The target was the bacterial RNA polymerase sigma-70 factor.

Target sequence: MFKQHIYISDKKYAFKDIFKDFYASQVMFAIKLIGSKHDAEDLVQDVFMNIWRSKPVFRNEIAFKSYIYLSTRNRCIDFLRKKRPQGDTIESIEHITNEVDFAVKEEAFRILEKAIEKLPNQTKEIMKLSMSGLSIQEIANQLGVSVNTIKTLKLRAYKSLKESYGDVFMMFLVTLLSF

Starting minibinder sequence: DKLKEIKKVYKKLEKQVEEIKKTKDPKERKKLIRKAQRTLMDNKPLFVSNSSEEISDLFEEIILELLEIIDN

In silico complex, binder last:
């Protein structure tokens, strides 16, 4: 039995409890992406083994969830790249990445929805409209403000999210918003 | 030595962002954005294992610039 602990915020969690709470959901997530239960279990086990070895520290649960999401996503992309008959061409890597990101869009947005709950109401509303697929112009029109106002409020929201959830979450945003 | 590696990654991202800014074709622009994302993901351990405020501040500007490019 391992005595390893993971820190999320100020709380210490036994690695076994983290594994128990998140393993099954990450396997289901990976199955959606790669279609193989056996391979999905192996990929997700590797994600948790890396966490066990590196002992990362997370600011909060949202930072932890975004880390696991990105780690599992990246392993699935790598797996699919190795399975392609034509190997690792630039075009095949691009297609695999796009397919994976499209397939996981709803789960990624669920993480973002929780992350924005503490934002002030106006910036939260703007982020929600962006998540719905509205362009900056469409958001500006709907809210009756200038495009520059939307850009300023979005920048403020991004800075607040970085302060709350850290750099890995910001990398998650870069991936999510490039749909 | 670690700082040297971090500065190399920053310069690479800076070059990638400048190339995205110059590119008008939507398909080519999206490919370049994916390339910058890959550079970030390949260097995720630098961000996770290094919670230094100096490292975070160094990359803040380039990450925010990427987010603004993606939104435009």
């Amino acid at each position: 039995m391992f005595k390893q602990h993971i820190y999320i915020s100020d709380k210490k969690y036994a690695f076994k409890d983290i594994f128990k709470d998140f393993y099954a959901s990450q396997v289901m997530f990976a199955i959606k992406l790669i279609g193989s239960k056996h391979d999905a279990e192996d990929l997700v086990q590797d994600v948790f083994m890396n966490i066990w070895r590196s002992k990362p520290v997370f600011r909060n649960e949202i930072a932890f969830k975004s880390y696991i999401y990105l780690s599992t996503r990246n392993r699935c992309i790598d797996f699919l790249r190795k399975k392609r008959p034509q190997g690792d061409t630039i075009e095949s890597i691009e297609h695999i990445t796009n397919e994976v990101d499209f397939a996981v869009k709803e789960e990624a947005f669920r993480i973002l929805e929780k992350a924005i709950e503490k934002l002030p109401n106006q910036t939260k509303e703007i982020m929600k409209l962006s998540m719905s697929g509205l362009s900056i112009q469409e958001i500006a029109n709907q809210l009756g403000v200038s495009v520059n106002t939307i850009k300023t409020l979005k920048l403020r929201a991004y800075k607040s999210l970085k302060e709350s959830y850290g750099d890995v979450f910001m990398m998650f945003l870069v991936t999510l918003l490039s749909f | 030595d670690k700082l040297k590696e971090i500065k190399k990654v920053y310069k690479k991202l800076e070059k990638q962002v400048e190339e995205i800014k110059k590119t008008k074709d939507p398909k080519e622009r999206k490919k370049l954005i994916r390339k910058a994302q890959r550079t970030l993901m390949d260097n995720k351990p630098l961000f996770v294992s290094n919670s230094s405020e100096e490292i975070s501040d160094l990359f803040e500007e380039i990450i925010l610039e990427l987010l603004e490019i993606i939104d435009n």

Every structure and outcome here was predicted by computation rather than measured.

The first candidate carried L67F, which lowered predicted binding. Leu67, in the binder's third helix, had rested against target Tyr158, Leu173 and Val174. Phenylalanine kept these partners and added Met170 and Leu177, while binder Phe47 lost contact with target Asp167. The wider reach brought no benefit, and leucine stayed.

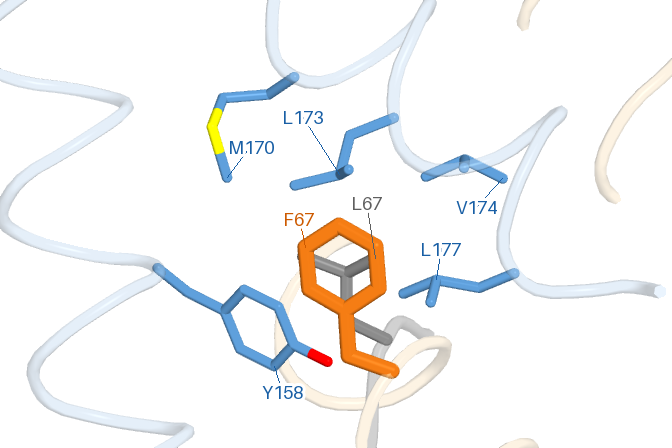
L67F is shown with the old side chain in gray, the new one in orange, and target Tyr158, Met170, Leu173, Val174 and Leu177 in blue. These views use one predicted model apiece and draw its polar contacts as dashes; some don't hold up in repeat predictions, and the text doesn't count them.

L58G left the binder's predicted hold on the target looser than in the starting design, and was dropped. Neither residue at this third-helix position had a steady target contact, yet binder Arg34, Leu40 and Phe47 lost packing. Glycine tends to destabilize helices, so the harm may have come through the binder's own fold.

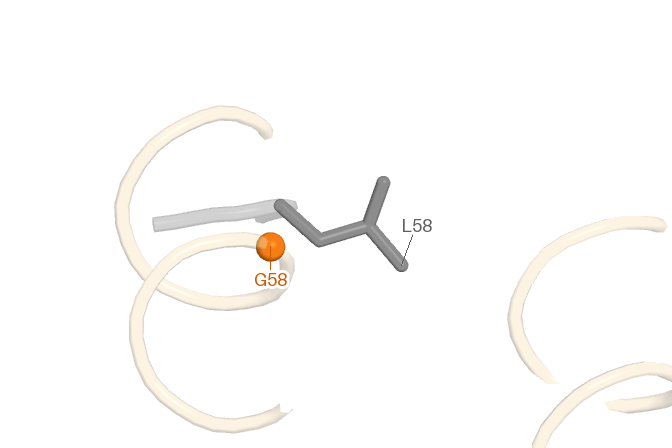
L58G is shown with no target residue near enough to draw.

K30G/D57H/E60A amounted to a large downgrade in predicted binding, with no reliable placement on the target. Binder Lys30 and Asp57 had only grazed the surface, whereas Glu60, in the third helix, had formed a salt bridge with target Lys162. Losing that charge pair was a plausible cause, although the substitutions were not separated. None was kept.

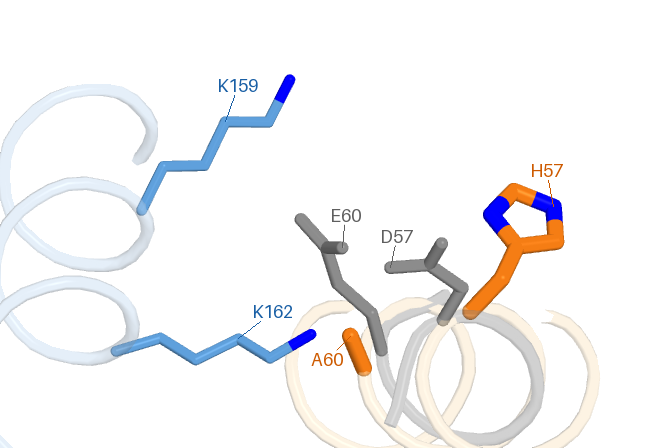
E60A and D57H are overlaid on the earlier pose, beside target Lys159 and Lys162.

When E60R was introduced into the starting design, predicted binding declined sharply, and no dependable complex emerged. The substitution replaced the acidic partner of target Lys162 with a positive charge, in a region that also held target Lys159. This suggested that the basic patch needed an acid opposite it, and Glu60 stayed.

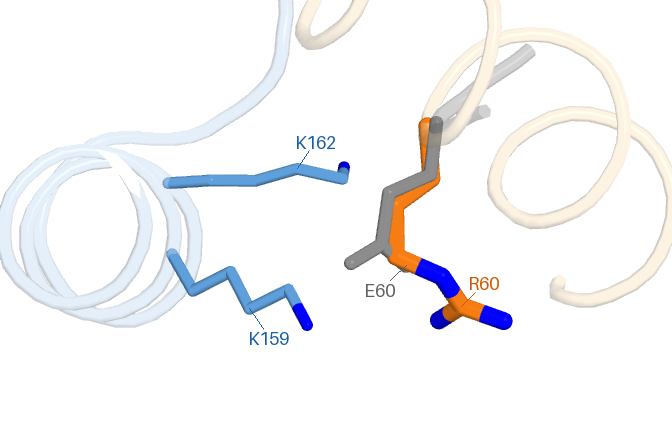
E60R is shown with target Lys159 and Lys162.

Taken alone, M41K was predicted to bind far less tightly than the starting design, and was discarded. Met41, in the binder's second helix, had lain against target Leu70 and Met171. The lysine candidate could not be placed with confidence. A positive charge probably suited neither these nonpolar residues nor the nearby target Arg73.

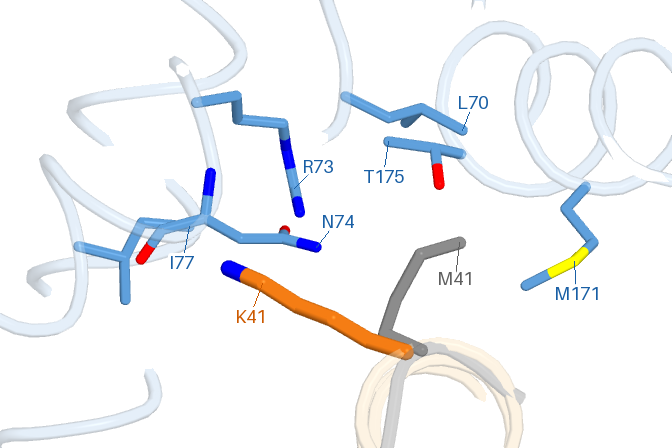
M41K is overlaid on the earlier pose, near target Leu70, Arg73, Asn74 and Met171.

The K44T candidate's predicted binding roughly paralleled that of the starting design, so it was not adopted. Lys44, in the binder's second helix, had hydrogen-bonded to target Ser71 and touched Met171. Threonine instead leaned on target Tyr67 and Val168. The hydrogen bond appeared replaceable, perhaps because nonpolar contact made up for it.

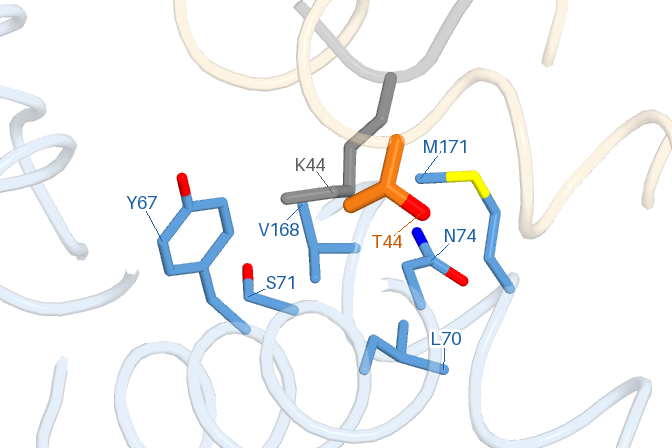
K44T is shown with target Tyr67, Ser71, Val168 and Met171.

Next, M41A/P45E/S49N raised predicted binding. Binder Ala41 gave up the methionine's packing, but its backbone hydrogen-bonded to target Asn74. Binder Pro45, in the second helix, and Ser49, in the following loop, had lacked steady target contacts. Now Glu45 lay against target Tyr67 and hydrogen-bonded to it, while Asn49 met target Pro56 and hydrogen-bonded to the backbone of Val57. The longer polar side chains seemed to extend the interface, though this candidate could not apportion the credit. It became the best design so far.

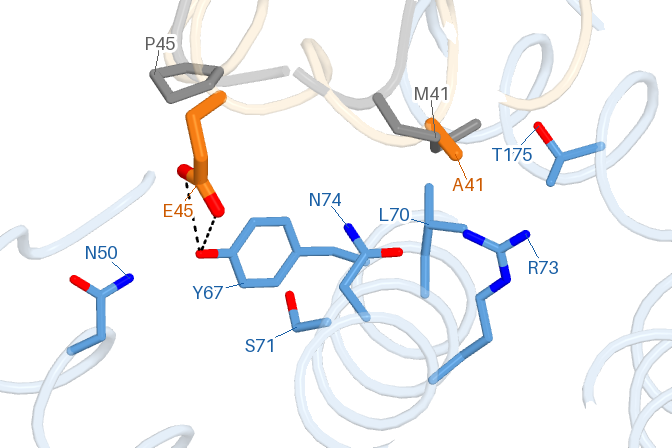
M41A and P45E are shown with target Tyr67, Leu70, Ser71 and Asn74.

R34K/R38K/K44E left the predicted hold looser than in the best design so far, and was rejected. In the binder's second helix, Lys34 preserved a hydrogen bond to target Asn98, and Lys38 remained near the like charge of target Arg81. Glu44 gained a salt bridge with target Arg75, but binder Glu45 and Asn49 lost their hydrogen bonds to target Tyr67 and Val57. The new charge pair may have come at the expense of its neighbors.

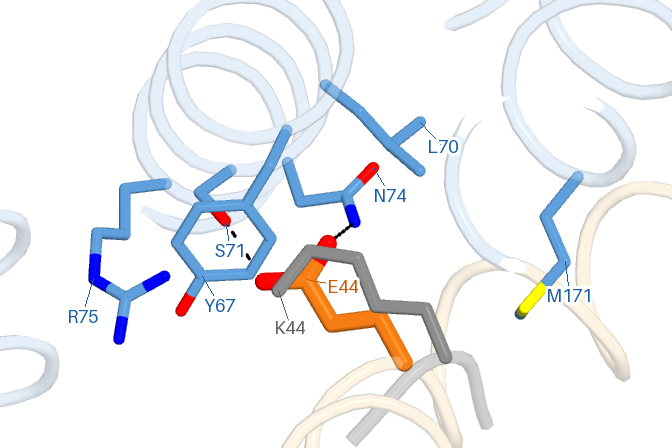
K44E is shown with target Tyr67, Ser71, Asn74 and Arg75.

The reversion A41M counted as about neutral for predicted binding. Where alanine had offered a backbone hydrogen bond, methionine nestled among target Leu70, Asn74, Met171 and Thr175, without a clear advantage. The earlier gain therefore probably came from P45E, S49N or both. Ala41 remained.

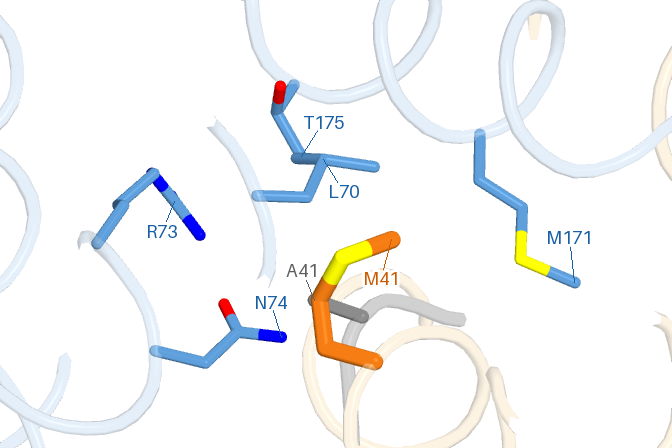
A41M is shown with target Leu70, Asn74, Met171 and Thr175.

When S51K was introduced into the best design so far, predicted binding improved, and the substitution was carried forward. Ser51, in the binder loop between the second and third helices, had only brushed target Asp167, and lysine found no lasting partner. Direct contacts did not explain the gain, although longer-range attraction to that aspartate was one possibility.

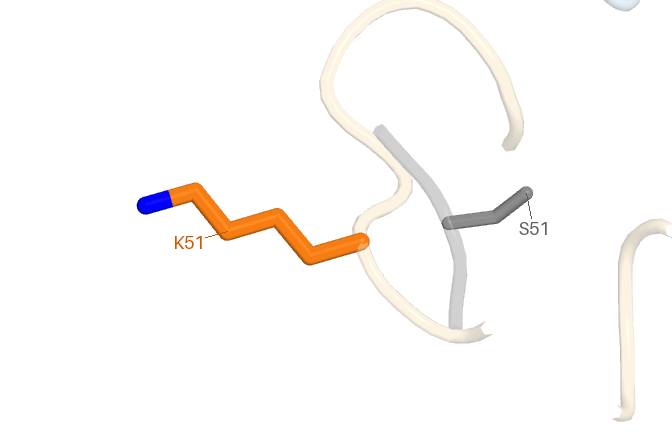
S51K is shown with the old binder overlaid on the new pose and no target residue near enough to draw.

Taken together, R34Q/E45V/S56D gave a candidate expected to bind far less tightly than the best design so far. Binder Gln34 lacked the arginine's salt bridge to target Asp101, and Val45 lacked the glutamate's hydrogen bonds to target Asn50 and Tyr67. In the binder's third helix, Ser56 had hydrogen-bonded to target Lys162 and Asp167. Aspartate paired with the lysine but brought a like charge close to Asp167. Any of these changes could have contributed, and none was kept.

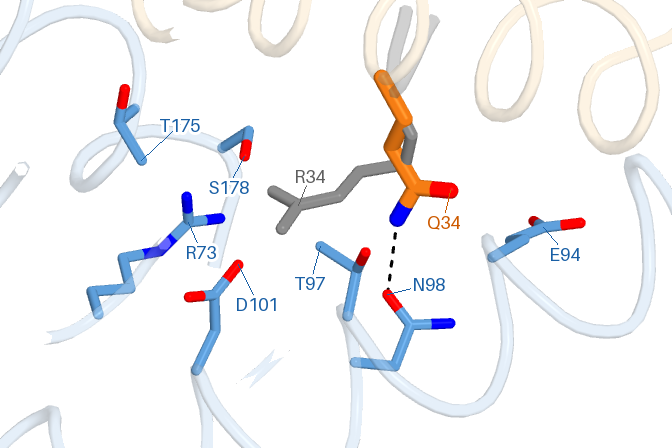
R34Q is shown with target Arg73, Glu94, Asn98 and Asp101.

The L40T candidate greatly underperformed the best design so far in predicted binding, and yielded no trustworthy bound arrangement. Leu40, in the binder's second helix, had sat against target Met171 and Val174. Threonine was probably too short and polar to cover that hydrophobic surface, so leucine stayed.

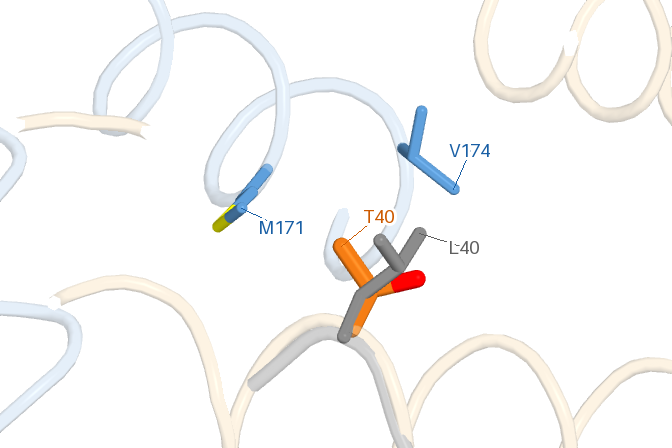
L40T is overlaid on the earlier pose, beside target Met171 and Val174.

K44F raised predicted binding and joined the best design so far. Binder Lys44 had by then been lying along target Tyr67, Leu70 and Ser71, with a hydrogen bond to the serine. Phenylalanine gave up that bond, kept the packing and also reached target Val168. An aromatic ring probably filled this largely nonpolar site more fully than lysine or the small threonine tried earlier.

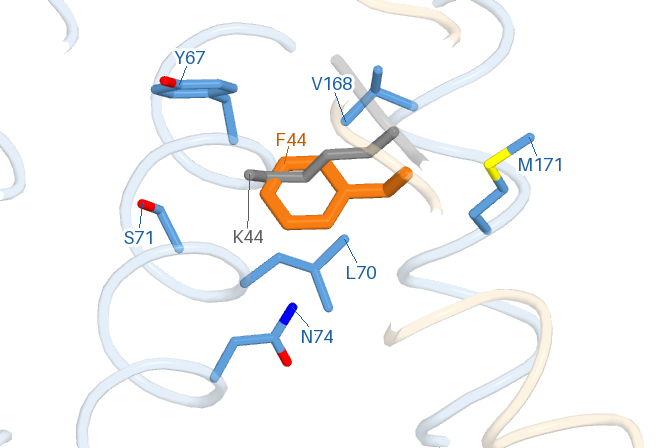
K44F is shown with target Tyr67, Leu70, Ser71 and Val168.

F47I left the modelled hold looser than in the best design so far, and was dropped. Both side chains, at the end of the binder's second helix, touched target Met171. With isoleucine, however, binder Val48 and Asn49 lost contact with target Pro56, and Glu45 switched its hydrogen bond from target Tyr67 to Ser71. The larger ring may have helped to position the adjoining loop.

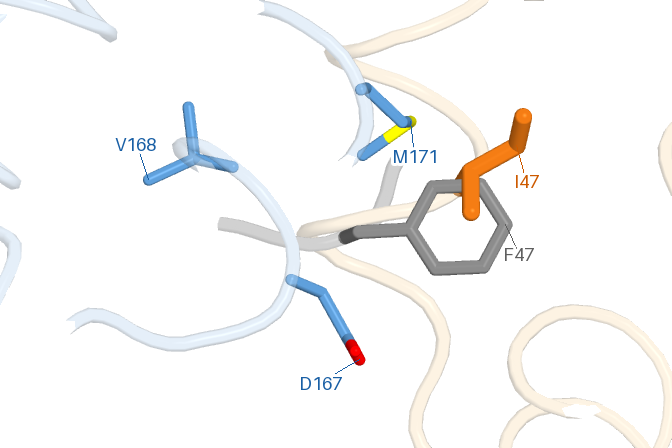
F47I is shown with target Asp167, Val168 and Met171.

L67F, tried again on the best design so far, proved about neutral for predicted binding and was not adopted. The ring added target Met170, Leu173 and Leu177 to leucine's partners, Tyr158 and Val174, while binder Asp71 stopped packing against Tyr158. The same substitution had hurt the starting design, so its cost seemed to depend on the surrounding sequence.

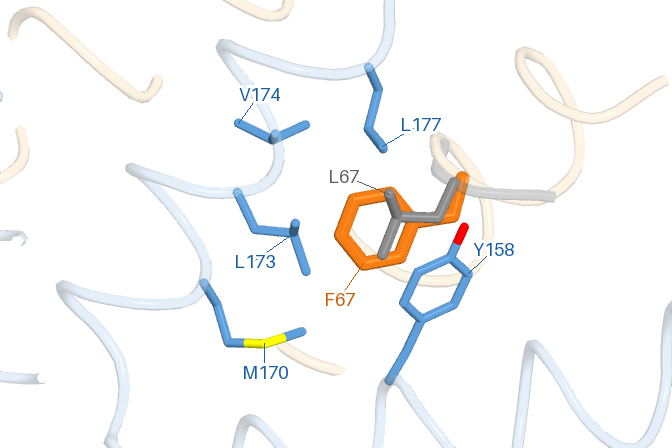
L67F is shown among target Tyr158, Met170, Leu173, Val174 and Leu177.

When N72L was introduced at the binder's C-terminus, predicted binding held about steady. Asn72 had hardly engaged the target. Leucine reached target Leu177, and its backbone hydrogen-bonded to target Lys154 and Tyr158, but binder Asp71 lost some of its contacts with that same pair. Gains and losses apparently cancelled, and Asn72 stayed.

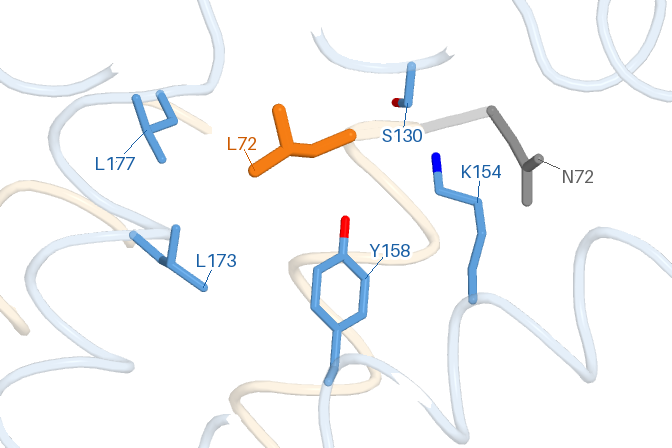
N72L is shown with the old binder overlaid on the new pose, near target Lys154, Tyr158 and Leu177.

The F47I/L64M/L67F candidate was predicted to bind less tightly than the best design so far, and was set aside. Leu64, in the binder's third helix, had spanned target Leu155, Tyr158 and Lys159, whereas methionine retained only Tyr158. Binder Phe67 again spread its contacts, Ile47 still met target Met171, and Val48 again lost target Pro56. Because F47I had hurt by itself, the decline could not be pinned on L64M.

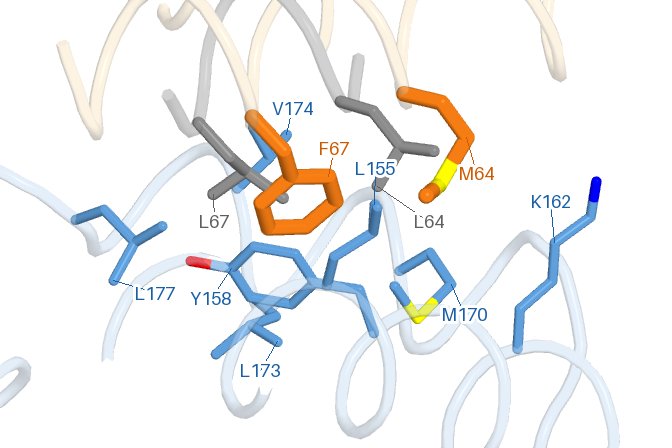
L67F and L64M are shown with target Leu155, Tyr158, Met170 and Val174.

The L67Q candidate's predicted binding fell far below that of the best design so far, so leucine was retained. Glutamine still touched target Tyr158 and even hydrogen-bonded to it, but lost Val174. Binder Ser56 also lost its hydrogen bonds to target Lys162 and Asp167. Placing a polar amide in this hydrophobic site probably cost more than the new bond returned.

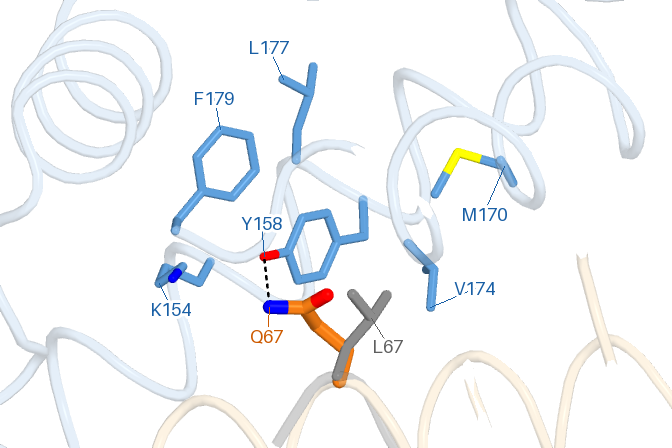
L67Q is shown with target Tyr158, Met170, Val174 and Leu177.

The best design overall carried M41A/K44F/P45E/S49N/S51K. It was predicted to bind far better than the starting design, with a confidently modelled interface.

Final sequence: DKLKEIKKVYKKLEKQVEEIKKTKDPKERKKLIRKAQRTLADNFELFVNNKSEEISDLFEEIILELLEIIDN

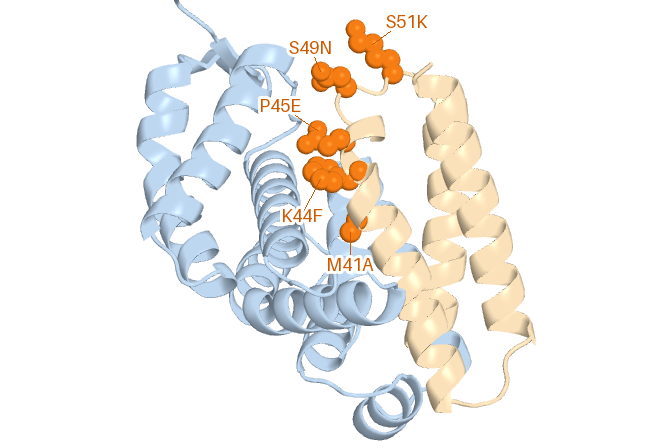
The final complex is shown with the target in pale blue, the binder in pale orange, and the side chains that differ from the start as orange spheres.

The predictions favored a hydrophobic center supplied by the binder's second and third helices. Leu40 covered target Met171 and Val174, Leu64 and Leu67 lay against target Tyr158, and Ile63 and Leu66, neither of them varied, met target Met170 and Val174. Aromatic rings did best at binder position 44, against target Tyr67, Leu70 and Val168, and at position 47, against target Met171. Position 41 accepted either alanine or methionine, while extra bulk at position 67 earned nothing.

Around that center, the favored design had polar residues matched to their partners. Binder Glu60 and Asp71 faced target Lys162 and Lys154, respectively, and the neutral Ser56 linked target Lys162 and Asp167. Binder Glu45 and Asn49, introduced together, hydrogen-bonded to target Tyr67 and the backbone of Val57, while Lys51 helped without a steady contact. The predictions argued against positive charge at binder positions 41 and 60, polar replacements for Leu40 and Leu67, and glycine at position 58, even though that position made no steady contact with the target.